The surface this binder covers is a mostly helical patch, greasy in the middle and charged around the edge. An aromatic residue sits at its center with aliphatic neighbors, while acidic and basic side chains line the rim. The patch belongs to a DUF6794 domain-containing protein from Paenibacillus, and the binder is a nanobody. Every structure and every change in binding described here comes from computation, not from an experiment. Residues are numbered sequentially along each chain shown.

Target sequence: MRLRIDSLGGLIDYIIQNELTEKDKEFIVSIKESELIKLHFGLALYIRNNFELTDITKVPNLLKQYYDYKGIEKNSIGELFLHVDDISYDISIIIWERLRQLKA

Starting nanobody: QVQLVESGGGLVQAGDSLRLSCAASGRTISDYDIGWFRQALGKEREFVAVISSSGRYAYYTDSVKGRFTISRDNAKNTVYLQMNSLKPEDTAVYYCARLRDNRFAYEDDPDSFDYWGQGTQVTVSS

Predicted complex (target, then binder):
Amino acid sequence: MRLRIDSLGGLIDYIIQNELTEKDKEFIVSIKESELIKLHFGLALYIRNNFELTDITKVPNLLKQYYDYKGIEKNSIGELFLHVDDISYDISIIIWERLRQLKA
Amino acid sequence: QVQLVESGGGLVQAGDSLRLSCAASGRTISDYDIGWFRQALGKEREFVAVISSSGRYAYYTDSVKGRFTISRDNAKNTVYLQMNSLKPEDTAVYYCARLRDNRFAYEDDPDSFDYWGQGTQVTVSS
Repeated sequence: MRLRIDSLGGLIDYIIQNELTEKDKEFIVSIKESELIKLHFGLALYIRNNFELTDITKVPNLLKQYYDYKGIEKNSIGELFLHVDDISYDISIIIWERLRQLKA
Repeated sequence: QVQLVESGGGLVQAGDSLRLSCAASGRTISDYDIGWFRQALGKEREFVAVISSSGRYAYYTDSVKGRFTISRDNAKNTVYLQMNSLKPEDTAVYYCARLRDNRFAYEDDPDSFDYWGQGTQVTVSS
């Protein structure tokens, strides 16, 4: 069952504080910007399998905050297409950025 | 349980192309990230490529970038590795496997994968 943390910042803080070992943090920080795709197959895979990311009835505030983060405006012409792969990947990049800042 | 079976290997000349297939039986593959590894004689398995379950993301080891393309056809329950411009150093047994989905995974670590196939031999002569 996927955990429901209905806040983008809250989810990121929870993962950093409770789900990542020091070995995990060291691996993530070691990933070069040119190799960020590695996060999709590691950290992002873990995130999308263990946390609810897409069900508007379960995580409406998470999704609203994610749209704001991406700068995506809903519009009357286009459909907003969200794939759990993209959401989890973007969250993993934010975690990568924060961990590098904390180490520095 | 899922059973993965590789096929498409063979003996080819340098510069040739081959397409490997990784077919699943028993369960649908559409929920799984699938990777290819290879093992040359006397060496450890090394990561080649991985594709996400949706096909939206792929990652390649540096030595095959631009020459190999991983793809999937979830309707056929199959993942492919298109290998172009083959070199003698690509000679190996090629394995497909599922990236585990219940832990923090490292895509270049064989221990992060399961359901390994039996392998298909690719031999590239000079």

The center of the patch is target Phe41, with Ile37, Leu43, Leu45 and Phe27 nearby. Asp24, Asp85, Asp86, Lys38 and Arg48 supply the charge. All three binder loops take part. CDR1 offers Asp33, CDR2 offers a run from Val50 to Tyr59, and CDR3 offers Leu99 to Glu107. This starting nanobody is the first template, and a design replaces it only when the model clearly prefers the newcomer.

What happens with Asp33→Ser in CDR1? The aspartate lies against target Phe41 and forms a salt bridge with target Arg48.

Prediction: the mutation is tolerated, with no clear change, and the template stays. Ser33 still touches Phe41 but has no charge to pair with Arg48. The salt bridge may therefore contribute little here.

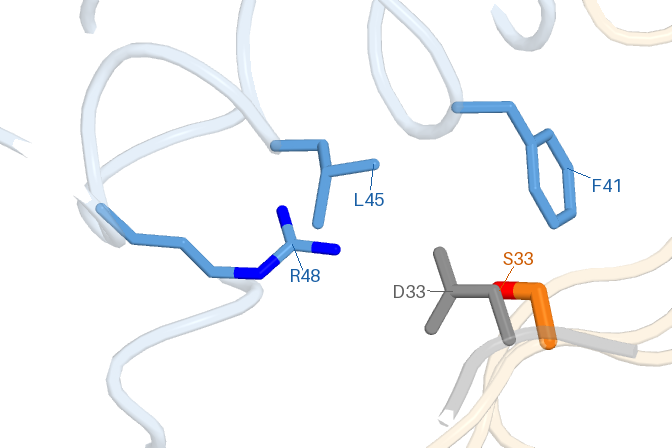
Asp33→Ser, with the old side chain gray, the new one orange and target residues Phe41, Leu45 and Arg48 blue. Throughout, dashed lines are the polar contacts of just the one model drawn; a bond that most other predictions lack is treated as absent in the text.

Can four positions change together, as Val50→Thr + Ser52→Gln + Tyr57→Gly + Phe104→Tyr? In the template, Val50 and Ser52 rest on target Phe41, and Ser52 also meets His40. Tyr57 spans Ile37, His40, Phe41, Asp85 and Tyr89 and hydrogen-bonds Asp86. Phe104 sits among Asp24, Phe27, Ile28 and Leu43.

Prediction: this design is less likely to bind, by the model, and the template stays. The complex is not placed reliably enough to read new contacts. Losing the large Tyr57 side chain may hurt, but the four mutations cannot be separated.

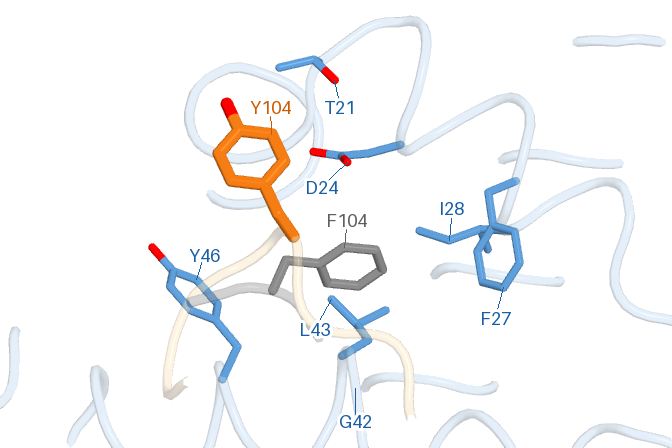
Phe104→Tyr, with target residues including Asp24, Phe27, Ile28, Leu43 and Tyr46.

Does Ile51→Met matter? This CDR2 residue only grazes target Phe41.

Prediction: computed affinity is essentially unchanged, so the template stays. Met51 makes the same glancing contact, which probably leaves the longer side chain little to act on.

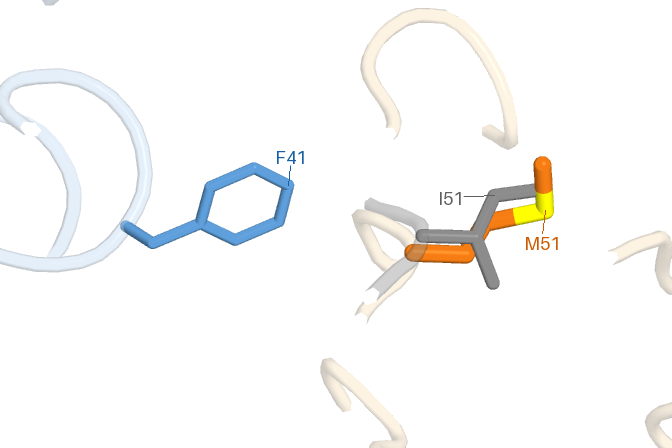
Ile51→Met, beside target Phe41.

What about Arg100→Pro in CDR3, where the arginine comes only marginally close to target Leu45?

Prediction: the mutation is tolerated, and the template is kept. Pro100 is just as peripheral. The arginine's charge has no listed partner on the target, which may be why its loss goes unnoticed.

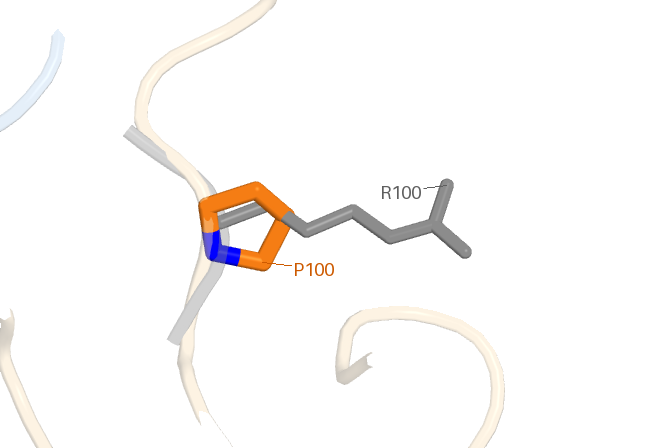
Arg100→Pro, with no target residue close enough to be drawn.

Ser54 in CDR2 hydrogen-bonds target Asp85. Can the binder do without that bond, as in Ser54→Ala?

Prediction: there is no meaningful change by the model, and the template remains. Ala54 cannot make a side-chain hydrogen bond, but it rests against target His83, and Asp101 picks up contact with Leu45. These small gains may offset the loss.

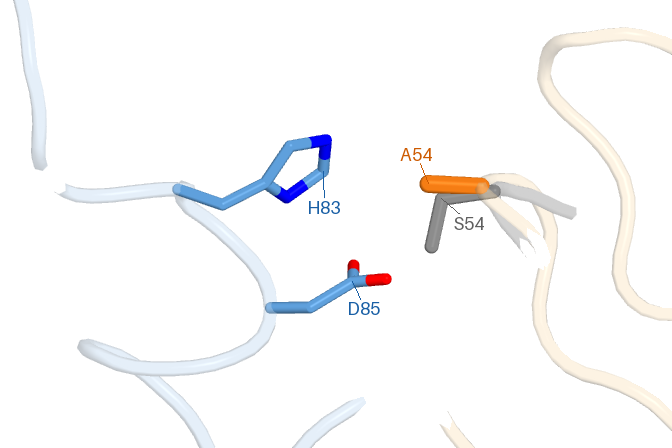
Ser54→Ala, near target His83 and Asp85.

Now consider Val50→Ser + Arg56→Tyr + Tyr57→Asn + Arg100→Ile. Val50 touches target Phe41. Arg56 lies on His83 and pairs with Asp86, Tyr57 makes its broad set of contacts, and Arg100 is marginal near Leu45.

Prediction: the combination is computed to be unfavorable, and the template stays. Again the modelled pose is too uncertain to yield contacts. Removing Arg56's positive charge beside an acidic rim is one plausible cost, though nothing here isolates it.

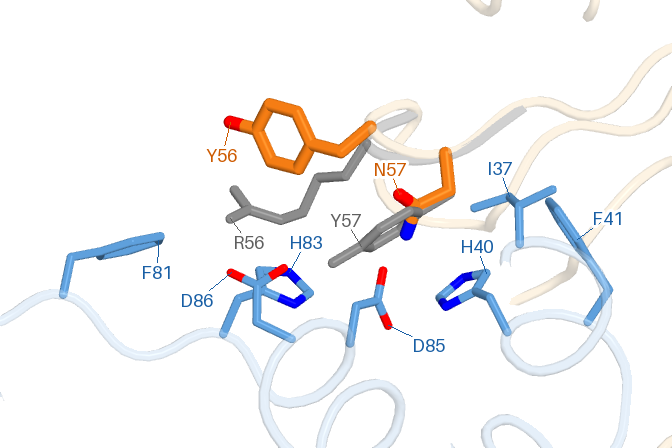
Arg56→Tyr and Tyr57→Asn laid onto the earlier design's pose, with target residues including Phe41, His83, Asp85 and Asp86.

Is there room to use a bigger side chain in CDR2, with Ala58→Met? Ala58 has only slight contact with target Ile37 and Phe41.

Prediction: the larger residue is tolerated without clear benefit, so the template is unchanged. Met58 has the same faint contacts, and its extra bulk apparently finds no new partner.

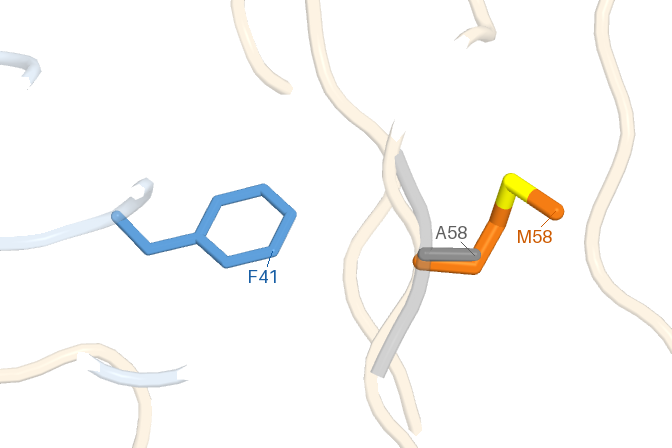
Ala58→Met, beside target Phe41.

How does the far larger Ile51→Trp fare at the position that merely grazes Phe41?

Prediction: affinity is expected to stay about the same, and the template holds. Trp51 still only brushes Phe41. Arg56 gains contact with target Asp85, but that does not shift the prediction noticeably.

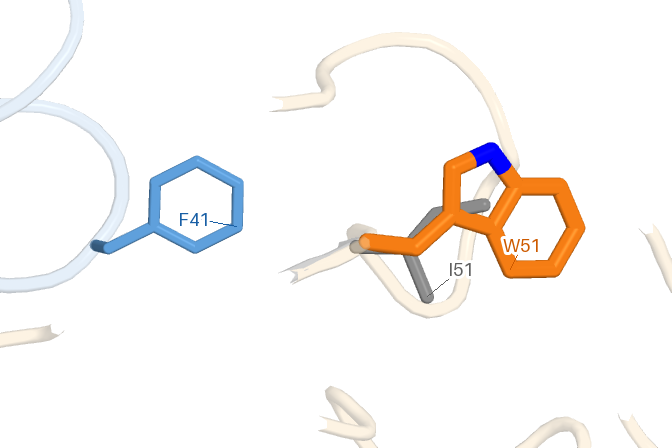
Ile51→Trp, beside target Phe41.

Does CDR3 need the charge of Asp101, which sits against target Asn49, or will Asp101→Thr serve?

Prediction: the swap is tolerated, and the template is retained. Thr101 keeps the contact with Asn49. That neighbor is polar but uncharged, so a negative charge is probably not essential.

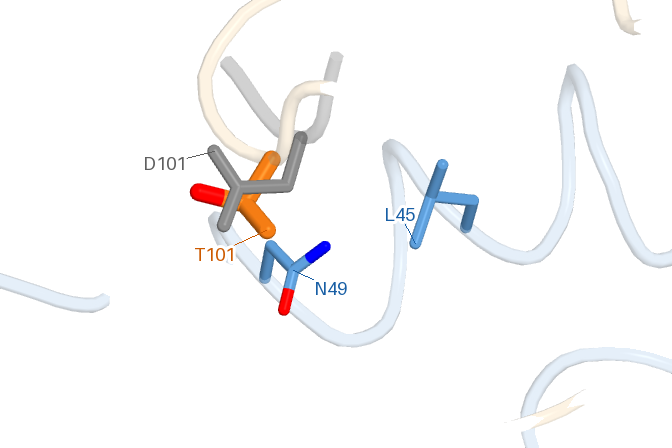
Asp101→Thr, near target Leu45 and Asn49.

Tyr57 has the widest reach in CDR2, touching target Ile37, His40, Phe41, Asp85 and Tyr89 and hydrogen-bonding Asp86. What if it alone changes, as Tyr57→Asn?

Prediction: the model sees no clear difference, and the template stays. Yet Asn57 keeps only His40, and Ser52 loses its own contact there. The contacts alone would suggest a penalty, and they do not explain why none appears.

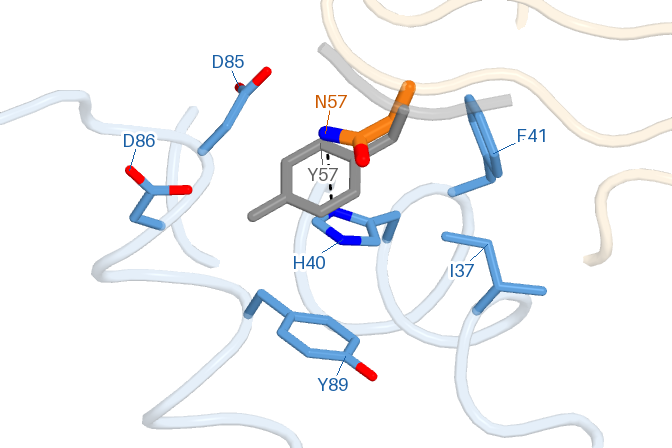
Tyr57→Asn, with target Ile37, His40, Phe41, Asp85, Asp86 and Tyr89.

Would a branched greasy residue do more at the position near Ile37 and Phe41, with Ala58→Ile?

Prediction: this too is tolerated, neither better nor worse, and the template continues. Ile58 stays at the fringe of both target residues, while neighboring Tyr59 loses its contact with Phe41. Added bulk seems to bring no net reward here.

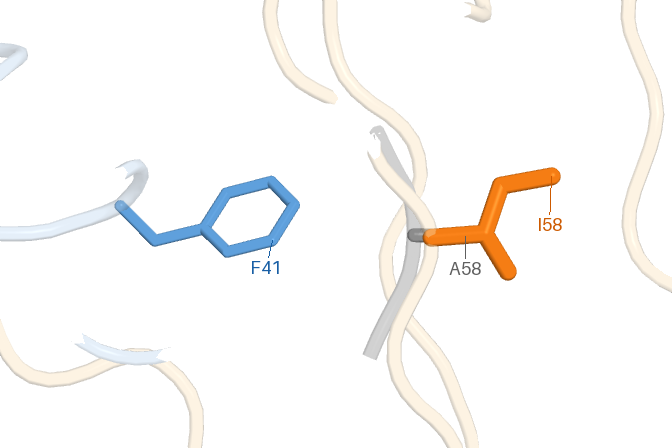
Ala58→Ile, beside target Phe41.

Ser54→Thr keeps a hydroxyl and adds a methyl group. Does that improve on the serine that hydrogen-bonds target Asp85?

Prediction: binding is modelled as about equal, so the template stays. Thr54 keeps the hydrogen bond and also lies against His83. The extra contact is probably too small to count.

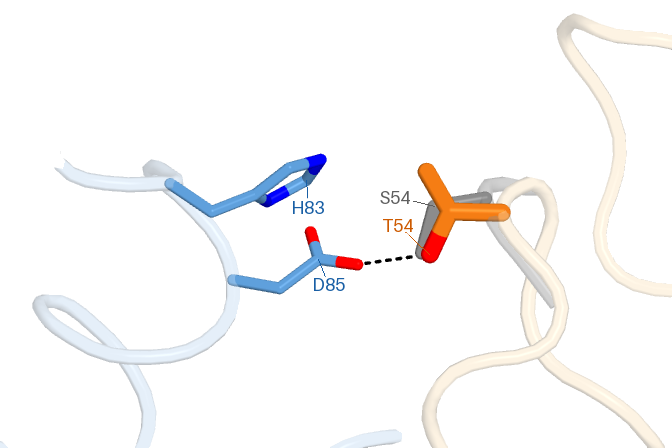
Ser54→Thr, near target His83 and Asp85.

Next come Arg56→Lys + Tyr57→Ser + Tyr59→Ile + Ala105→Ser. Arg56 touches target His83 and pairs with Asp86, and Tyr57 has its wide footprint. Tyr59 lies on Ile37, Lys38 and Phe41, and Ala105 is marginal near Phe41 and Gly42.

Prediction: the design is predicted to bind more weakly, and the template is kept. No dependable contacts can be read from the model. Two aromatic side chains disappear from around Phe41, which may matter, but the blame cannot be assigned to any one mutation.

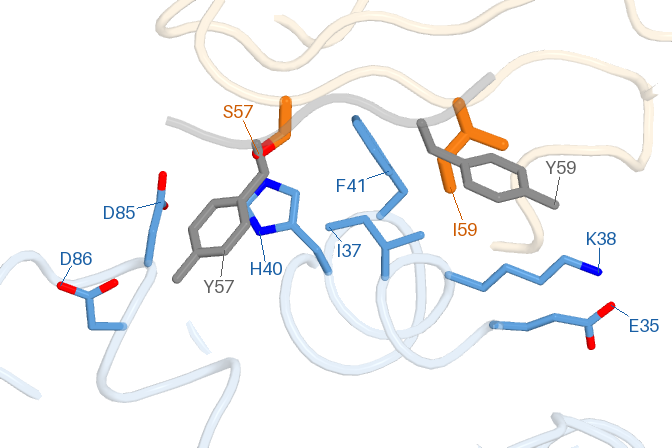
Tyr57→Ser and Tyr59→Ile, with target residues including Ile37, Lys38, Phe41 and Asp86.

Is a small polar residue acceptable beside Phe41, in Ile51→Thr?

Prediction: yes, it is tolerated with no clear change, and the template stays. Thr51 grazes Phe41 as before. The position is probably too peripheral for polarity to matter much.

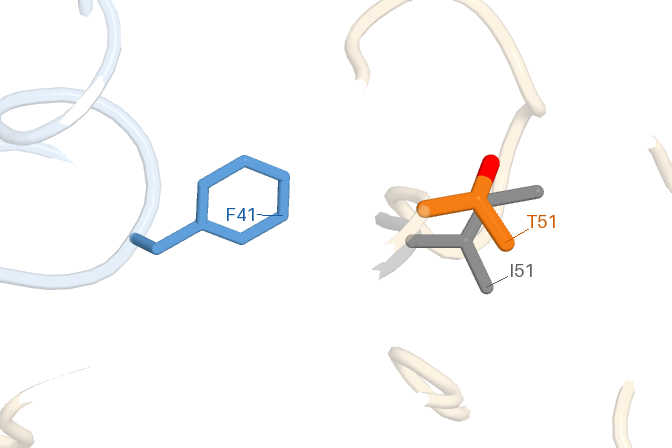
Ile51→Thr, beside target Phe41.

Phe104, in CDR3, packs among target Asp24, Phe27, Ile28 and Leu43. What follows from trading its ring for a smaller aliphatic group, Phe104→Ile?

Prediction: the mutation is computed to be favorable, and this design becomes the template. Ile104 touches Asp24, Leu43 and Tyr46, giving up Phe27 and Ile28, while Asp101 gains Leu45. A compact greasy side chain may simply suit this spot better than a bulky ring.

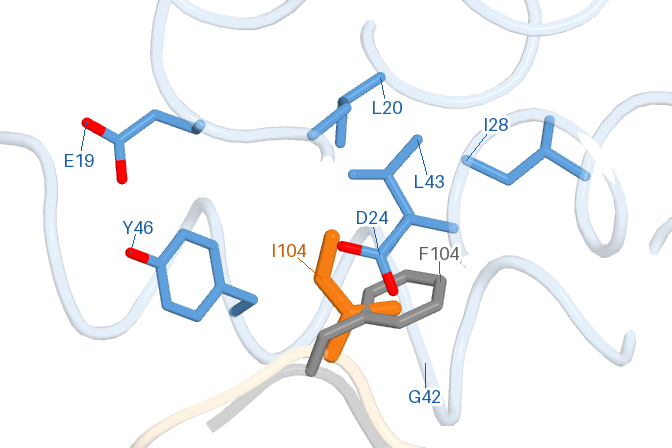
Phe104→Ile, with target Glu19, Leu20, Asp24, Ile28, Gly42, Leu43 and Tyr46.

With Ile104 in place, consider Ala58→Thr + Arg100→Gly + Asp101→Pro + Tyr106→Phe. Ala58 and Arg100 have only marginal contacts. Asp101 touches target Leu45 and hydrogen-bonds Asn49, and Tyr106 hydrogen-bonds Asp24 and lies on Phe27.

Prediction: the set is predicted to be advantageous, and all four mutations enter the template. Phe106 now meets Lys38 and Phe41, and Pro101 hydrogen-bonds Asn49 through its backbone. Ile104 gains a backbone-to-backbone hydrogen bond with Leu43, and Ala105 reaches Phe27, though Glu107 loses Lys38. Phe106's less polar ring may suit greasy Phe41, but the gain belongs to the group.

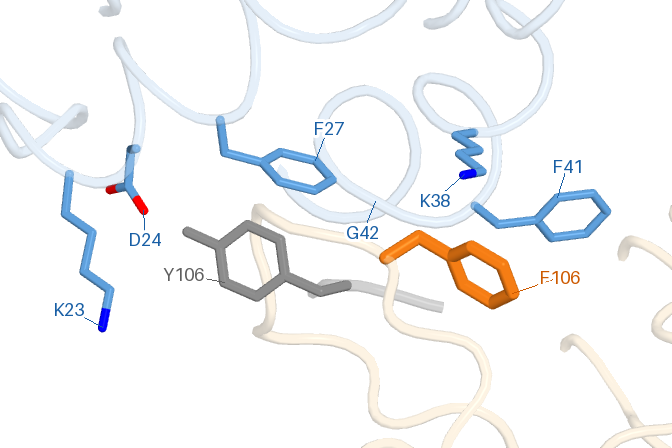
Tyr106→Phe, with target Lys23, Asp24, Phe27, Lys38, Phe41 and Gly42.

Position 33 returns with a different replacement, Asp33→Met. The aspartate still touches target Phe41 and pairs with Arg48.

Prediction: predicted affinity is higher, and Met33 joins the template. It covers His40, Phe41 and Leu45, while Asp31, through its backbone, and Ser53 hydrogen-bond Arg48. Some CDR2 contacts go: Ser54 with Asp85, Arg56 with His83, and Tyr57 with Asp85. A long, uncharged side chain likely fits the greasy center better than a charged one.

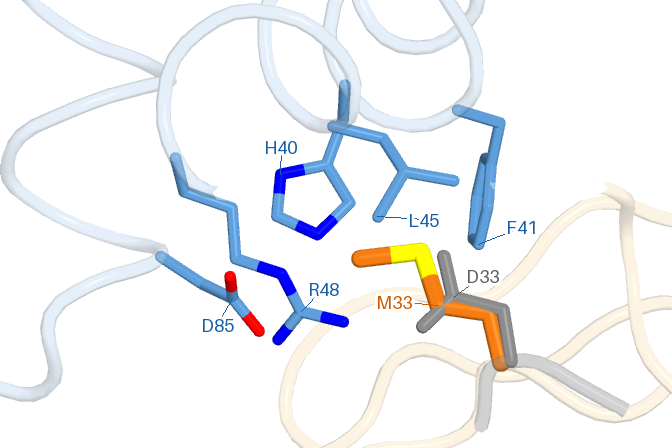
Asp33→Met, with target His40, Phe41, Leu45, Arg48 and Asp85.

What does Arg103→Leu do in CDR3, where the arginine only skirts target Gly42, Leu43 and Tyr46?

Prediction: the mutation is predicted to be damaging, and the template stays. Leu103 skirts the same three residues. Ser54 regains its hydrogen bond to Asp85, but Ile104 loses its packing on Leu43. That loss may contribute, though the contacts give no full explanation.

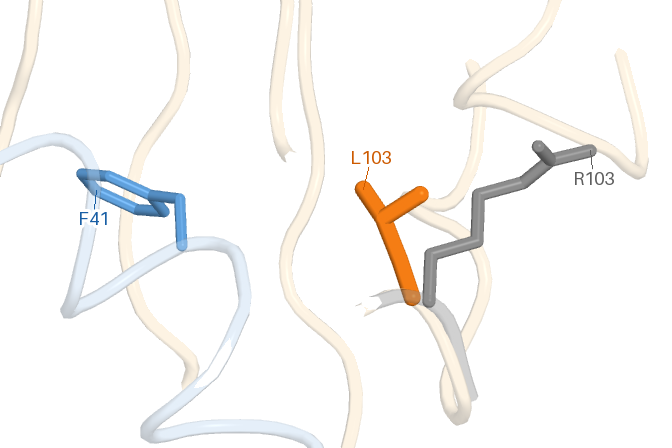
Arg103→Leu, with target Phe41.

Finally, is any greasy residue as good as methionine at position 33? Met33→Leu tests a shorter, branched one where Met33 covers target His40, Phe41 and Leu45.

Prediction: the design is less likely to bind, by the model, so Met33 remains. Leu33 keeps Phe41 and Leu45 but not His40. Ser52 loses Phe41, and the hydrogen bonds from Asp31 and Ser53 to Arg48 vanish, while Ser54 regains Asp85. Leucine's shorter reach is a likely reason.

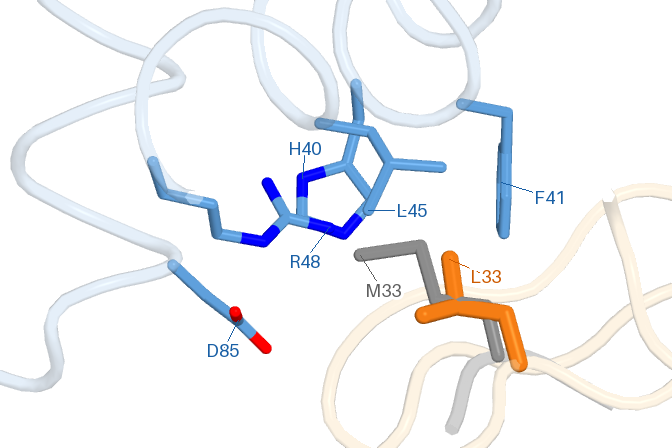
Met33→Leu, with target His40, Phe41, Leu45, Arg48 and Asp85.

The overall best is therefore the template carrying Asp33→Met, Ala58→Thr, Arg100→Gly, Asp101→Pro, Phe104→Ile and Tyr106→Phe. It is predicted to bind far better than the starting nanobody, with moderate confidence in its modelled interface.

Final nanobody: QVQLVESGGGLVQAGDSLRLSCAASGRTISDYMIGWFRQALGKEREFVAVISSSGRYTYYTDSVKGRFTISRDNAKNTVYLQMNSLKPEDTAVYYCARLGPNRIAFEDDPDSFDYWGQGTQVTVSS

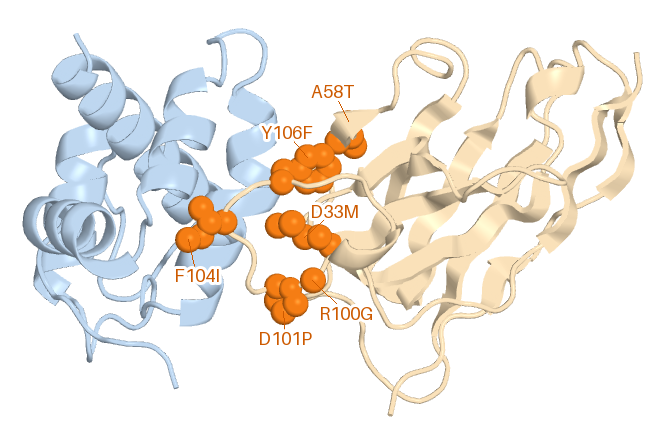
The whole final complex, with the target pale blue, the binder pale orange and the side chains that differ from the start shown as orange spheres.

What does this target want from a binder? The predictions favor greasy side chains of the right size around Phe41. Position 33 does best with long, flexible methionine: serine merely matches aspartate, and leucine falls short of methionine. Position 104 favors compact isoleucine over phenylalanine; tyrosine there appears only in a losing combination, so its own effect is unknown. Phenylalanine at 106 and proline at 101 look compatible with strong predicted binding, but they arrive together with other mutations and earn no separate credit.

Around the rim, Arg56 pairs with Asp86 and is worth keeping, as is Arg103, whose replacement by leucine is costly for reasons the contacts only partly show. Positions 51, 54 and 58 accept varied side chains with little predicted effect, so they offer little leverage. Tyr57 tolerates asparagine alone, yet every combination that replaces it alongside other CDR2 contact residues fares worse. The caution is to avoid stripping several of these residues at once, especially Val50, Arg56, Tyr57 and Tyr59, even though no single culprit has been isolated.